# Side-chain changes in a minibinder against a DUF4351 domain-containing protein

The starting design was a helical minibinder of 94 residues, modelled against a DUF4351 domain-containing protein from Cyanophyceae.

Target sequence: MEIVTSWMEKGIERGIEQGEQKIVKRQLKRRFNNIDSTLESRIDSLSVEQIENLADAIFDFQSVEDIINWLDQQN

Starting design: PSKLEKRIIELLKELEDPEVADLVKFGMEIYARRAHREERELLEKFLKGAGGKERKKIKKEIRKFILKKLEKFMKKIIRFLEKLVAKKKAAENN

The predicted pose of the binder on its target:
């Protein structure tokens, strides 16, 4: 997988799983000023696997409603 | 680096936003790990009982499939970044 070797090496080197929830939540809050405490609490309750799936989905979100719809599908 | 990776790096440099850069790096790293895991699973599934020339062909097709998925994800990242650059340029003109 020659295309991805530099990014794979950086991910392995950095051990980024510990910061995944923090990065995703911070980016969502920056993009969508109106994330309230209820929505934030739902994000905080996601499993590691769900956060990994969210990290892919976040690049498609256009509004807070997209976040809410995505979260509703996780339960 | 591939053409898509070079485009991503170019857009990140234009944005000059460390938090977006961190998000993109994180997303690429997660997706690469998931792609590697999926490739291994597909190899185990489809190389069972295969020999010689058949094994080489199967490995090539699986790698092509995985690279295509990664390219799709990188195009998603590029669209995301292009929207942010457009938003930044609009703000600078106002």

The binder engaged the target mainly through its second and third helices. Its L23, F73, I77 and F80 gathered around target F59, while its F26 lay against target E20, I23, V24 and A55. Salt bridges joined binder R33 to target E20 and binder K76 to target D56 and D60. All structures and binding effects described here were computed rather than measured, and may be mistaken.

Each variant was built on and compared with the reference, meaning the best design up to that point.

## 1. E29D

Variant E29D was predicted to behave as a binder equivalent to the reference. On helix 2, E29 had touched target K10 and formed a salt bridge with target R14. The shorter aspartate kept only the bridge, which apparently sufficed. The change was not retained.

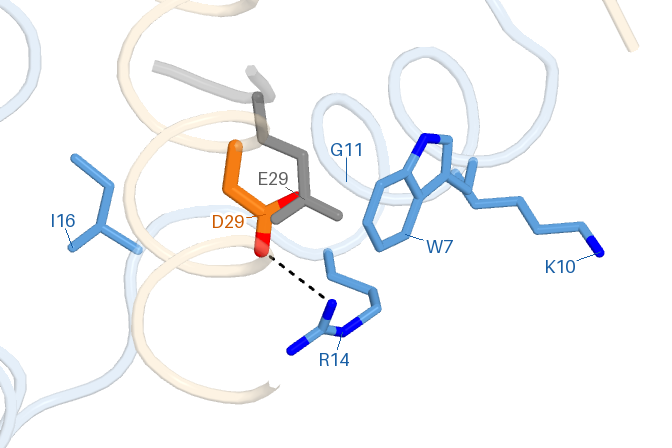
E29D, with the old side chain in gray, the new one in orange and target W7, K10, G11, R14 and I16 in blue. Throughout, dashed lines are the polar contacts of just the one model drawn; the description keeps to bonds found in a majority of the models.

## 2. I66T

With I66T, the computed affinity for the target stayed about where it was, and the reference stood. Neither side chain at this helix 3 position made steady contact with the target. Elsewhere, binder E29 lost its contacts, a cost perhaps offset by binder K25 moving away from the like charge of target R14.

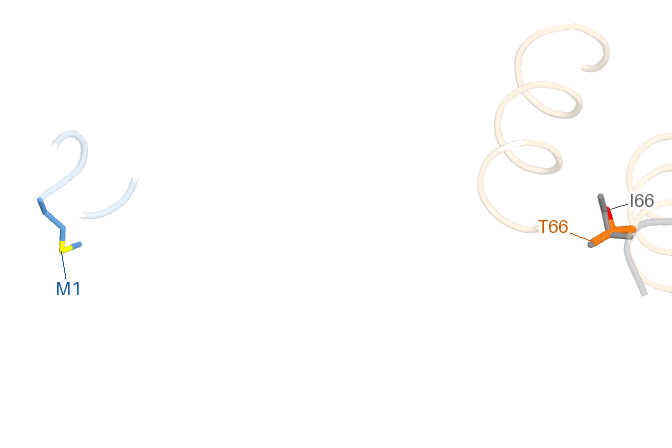
I66T, shown with target M1.

## 3. F26K

The predicted outcome of F26K was no real change in binding, and it was not adopted. Of the ring's contacts from helix 2, lysine kept only target I23, and salt bridges from binder D17 to target R30 and binder E19 to target R26 disappeared. The ring therefore seemed less important than its contacts implied.

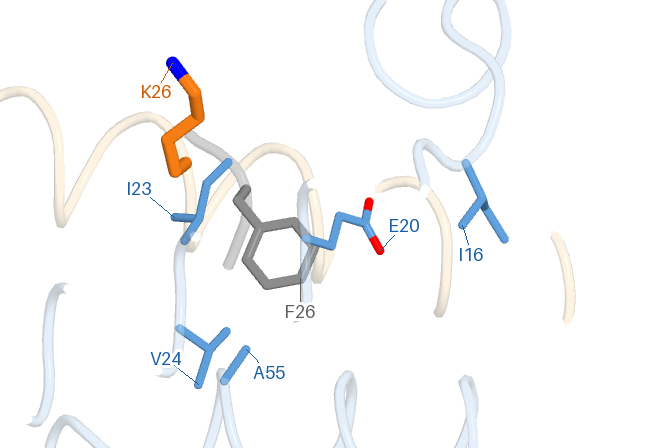
F26K among target I16, E20, I23, V24 and A55.

## 4. A32G

Against the target, the A32G variant was predicted to perform better than the reference. On helix 2, alanine had rested against target M8, whereas glycine only grazed M8 and I12. Binder M28 now reached target M8, binder E29 met target W7, and binder E19 gained a backbone hydrogen bond with target Q27. Glycine usually destabilizes helices, but removing the methyl group may have let its neighbors settle closer. A32G was carried forward.

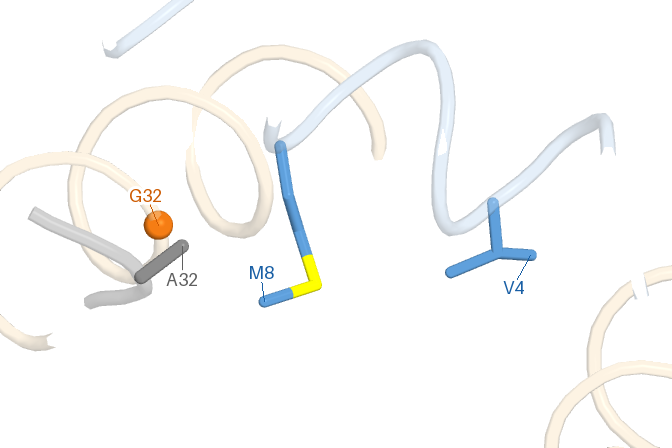
A32G, shown with target V4 and M8.

## 5. E19D

Variant E19D behaved in the model much like the reference, which was kept. Aspartate at this helix 2 position gave up a salt bridge with target R26 and a hydrogen bond to target Q27, but preserved the backbone bond with Q27 and formed a bridge with target R30. The exchange appeared roughly even.

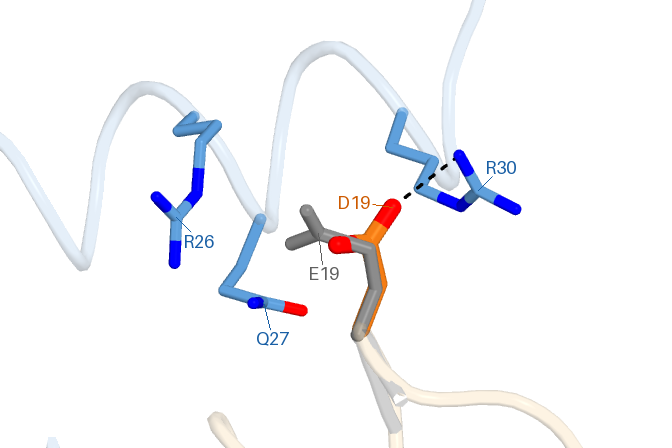
E19D beside target R26, Q27 and R30.

## 6. K25W

With K25W, the predicted affinity fell, and the change was discarded. On helix 2, K25 had lain against target W7. The variant could not be placed reliably on the target, so crowding by the bulky indole remained only a possible explanation.

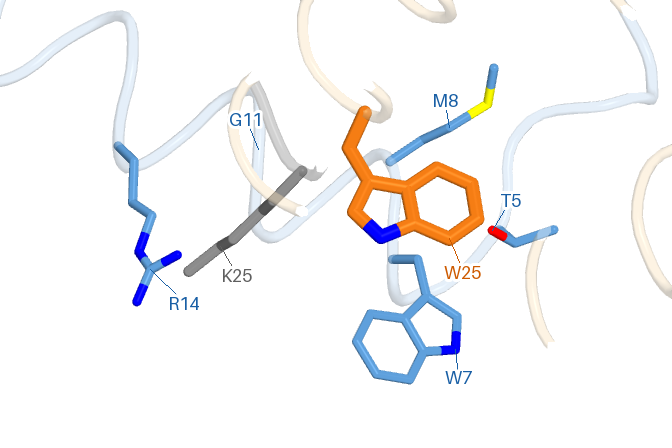
K25W, shown with target T5, W7, M8, G11 and R14.

## 7. F26M

The computed outcome of F26M was a gain in binding. Methionine kept contact with target I23 and V24, left E20 and A55, and reached Q27. Binder R33 regained its bridge with target E20 and binder R34 hydrogen-bonded to target N53, although binder E19 lost its bridge and backbone bond. A flexible, uncharged chain may fit this largely nonpolar patch better than a rigid ring or a charged lysine. This variant became the reference.

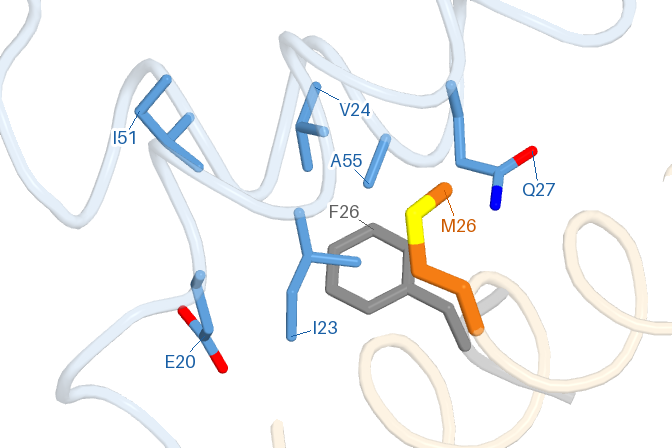
F26M among target E20, I23, V24, Q27, I51 and A55.

## 8. F80Y

Against the target, the F80Y variant was predicted to perform far worse than the reference and was rejected. Both rings on helix 3 contacted target R31 and F59, while binder K25 newly approached the like charge of target K10. Burying a hydroxyl group may have been costly, but the contacts did not explain so large a loss.

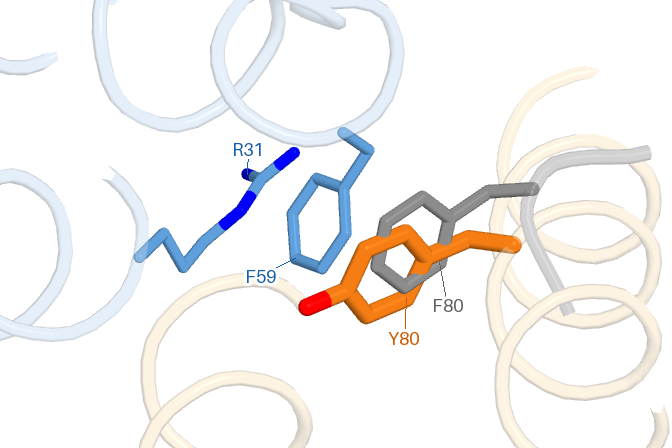
F80Y beside target R31 and F59.

## 9. Y31M

Variant Y31M behaved in the model as an improved binder and was carried forward. On helix 2, tyrosine had leaned on target D56, whereas methionine spanned both E52 and D56. Its pliable chain may have followed the aliphatic parts of these acids more closely, outweighing the lost bridge between binder R34 and target D56.

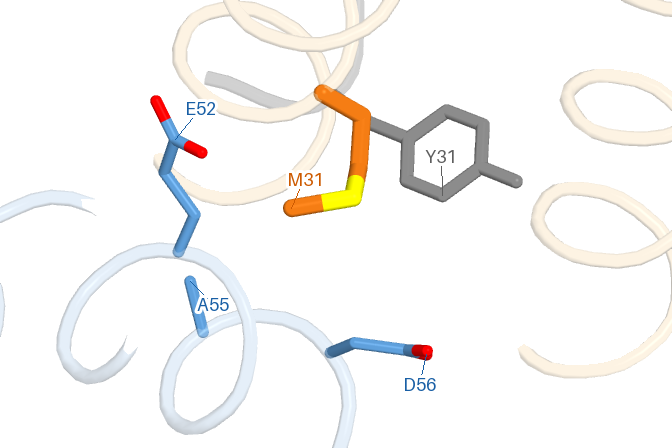
Y31M beside target E52, A55 and D56.

## 10. V24M

With V24M, the modelled affinity fell, so valine stayed. On helix 2, it had only brushed target W7 and F59. Methionine pressed against F59, and contacts appeared farther along the helix, but binder L23 lost touch with target I58. The added bulk may have disturbed more valuable packing than it supplied.

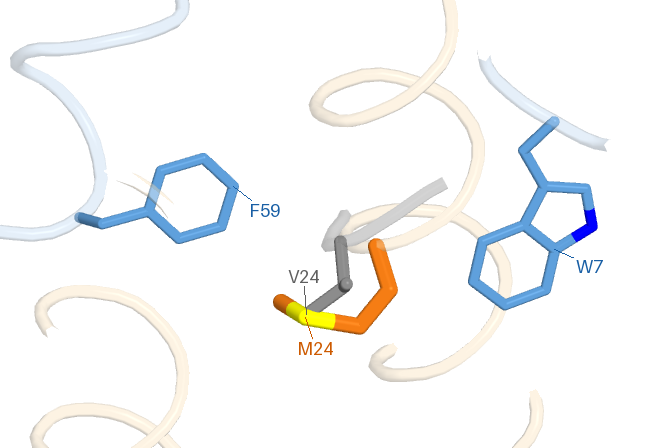
V24M, shown with target W7 and F59.

## 11. E19D

The predicted outcome of E19D, now on the updated reference, was again no real change in binding. Glutamate had been only skimming target Q27, while aspartate lay against target R30 and formed a salt bridge with it. Such a pair may add little when it competes with water. The reference kept E19.

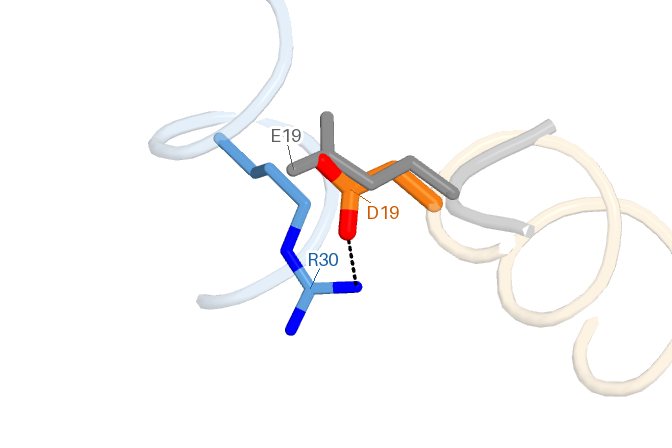
E19D beside target R30.

## 12. I9Y

Against the target, the I9Y variant was predicted to perform on par with the reference and was set aside. On helix 1, isoleucine had scarcely reached target V4, whereas tyrosine hydrogen-bonded to target S6 and met W7. Further contacts formed near the target's N-terminus, but binder F80 parted from target R31, possibly cancelling any benefit.

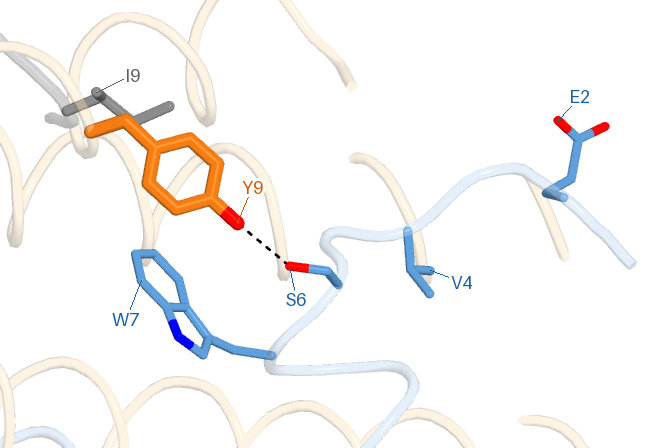
I9Y, shown with target E2, V4, S6 and W7.

## 13. M26F

Variant M26F behaved in the model as a compromised binder, and methionine was retained. The restored ring recovered target E20 and A55 but lost Q27. Salt bridges from binder D17 and E19 returned, while binder D22 lost its bridge to target R30 and binder I30 left target E20. This supported the inference that methionine was more easily accommodated here.

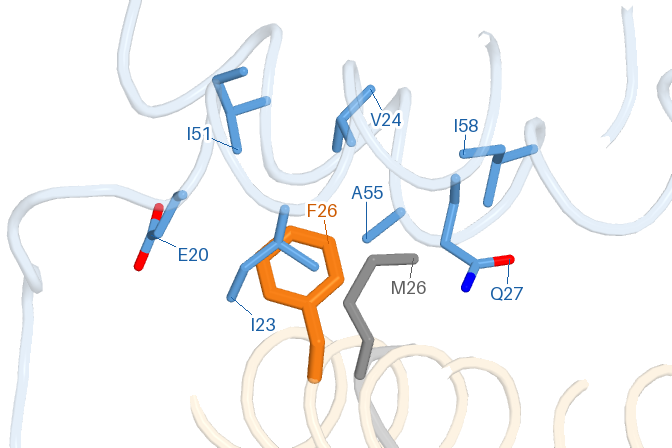
M26F among target E20, I23, V24, Q27, I51, A55 and I58.

## 14. E29D

With E29D on the current reference, the predicted affinity rose, and the change was carried forward. Aspartate kept the bridge with target R14 while giving up target W7 and G11. Binder L12 and K25 also left target W7, and binder M28 left target M8. These losses did not explain the gain. Since E29D had been neutral in the starting design, its value probably depended on the intervening changes.

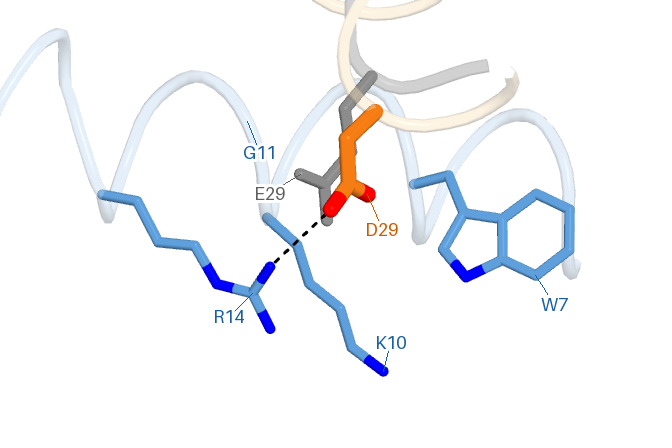
E29D, shown with target W7, K10, G11 and R14.

## 15. H36F

The computed outcome of H36F was essentially unchanged binding, and histidine remained. Both rings on helix 2 rested on target I12, suggesting that this contact gained little from greater hydrophobicity. A new contact between binder S2 and target I3 brought no evident advantage.

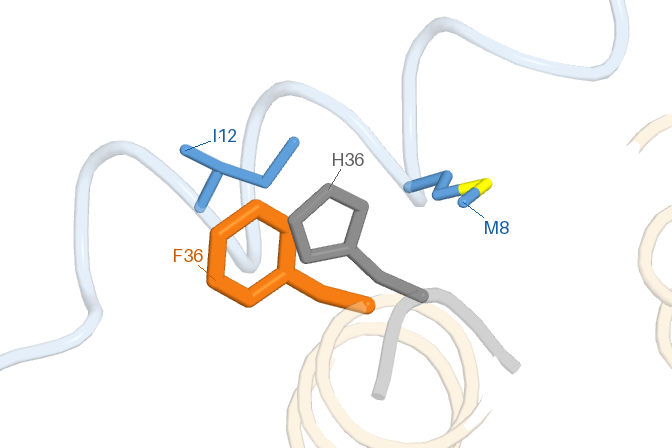
H36F beside target M8 and I12.

## 16. E5R

Against the target, the E5R variant was predicted to perform about as well as the reference, which stood. On helix 1, glutamate had made glancing contact with target T5, and arginine found no steady partner. Although the binder shifted on the target, charge at this peripheral position seemed to matter little.

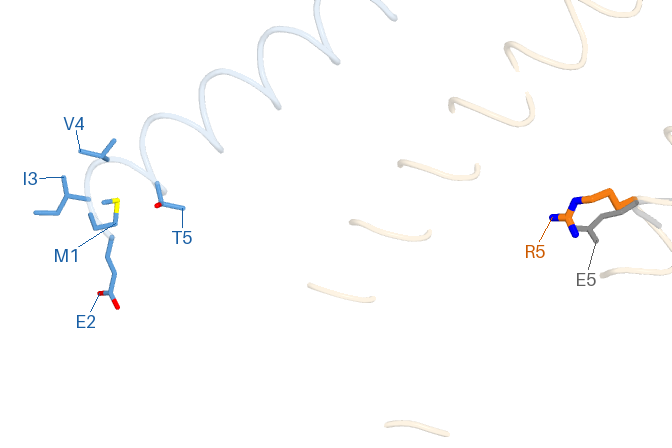
E5R, shown with target M1, E2, I3, V4 and T5.

## 17. F80V

Variant F80V was predicted to behave as a weaker binder and was not kept. Valine still touched target F59, but its small, branched side chain probably covered that ring less fully than phenylalanine had, and it is also less suited to a helix.

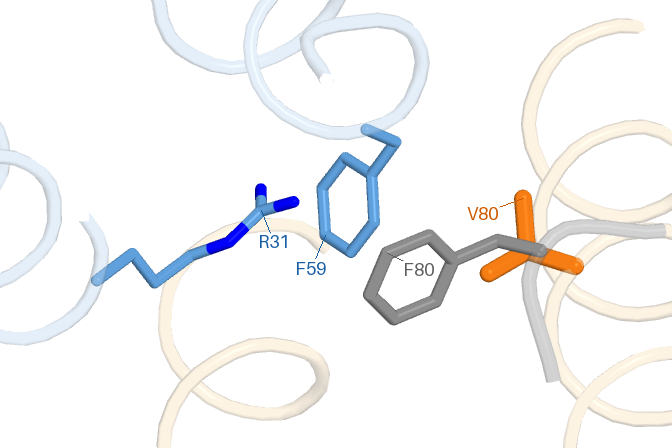
F80V beside target R31 and F59.

## The final design and the target's preferences

The best design was variant 14, which combined F26M, E29D, Y31M and A32G, all on helix 2. It was predicted to bind far better than the starting design, and its interface was modelled with confidence.

Final design: PSKLEKRIIELLKELEDPEVADLVKMGMDIMGRRAHREERELLEKFLKGAGGKERKKIKKEIRKFILKKLEKFMKKIIRFLEKLVAKKKAAENN

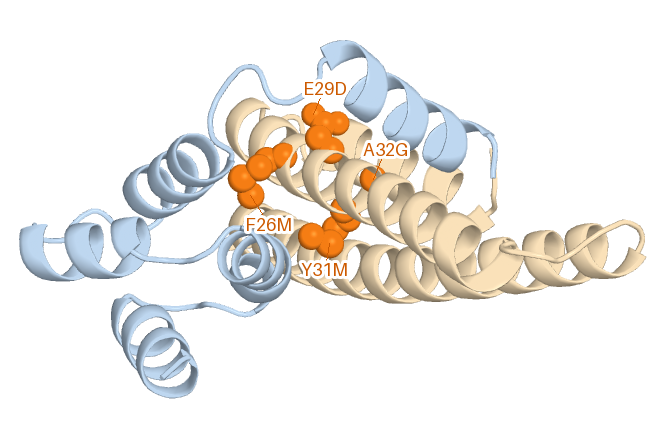
The final complex, with the target in pale blue, the binder in pale orange and side chains that differ from the start as orange spheres.

The predictions favored a hydrophobic cluster of binder L23, F73, I77 and F80 around target F59. Within it only position 80 was varied, and phenylalanine outperformed both valine and tyrosine. Along helix 2, they favored flexible, nonpolar methionines at position 26, against target I23, V24, Q27 and A55, and at position 31, against target E52. Glycine was preferred at binder position 32 and, with these changes in place, a short acid at 29 facing target R14.

Complementary charges completed the modelled interface, although these positions were not varied: binder D22 paired with target R30, binder R33 and R37 with target E20 and E52 respectively, and binder K76 with target D56 and D60. The changes tried at binder positions 5, 9, 19, 36 and 66 made little difference, even when they added contacts. The predictions argued against the added bulk of methionine at 24 or tryptophan at 25, a return to phenylalanine at 26, and valine or, most strongly, tyrosine at 80.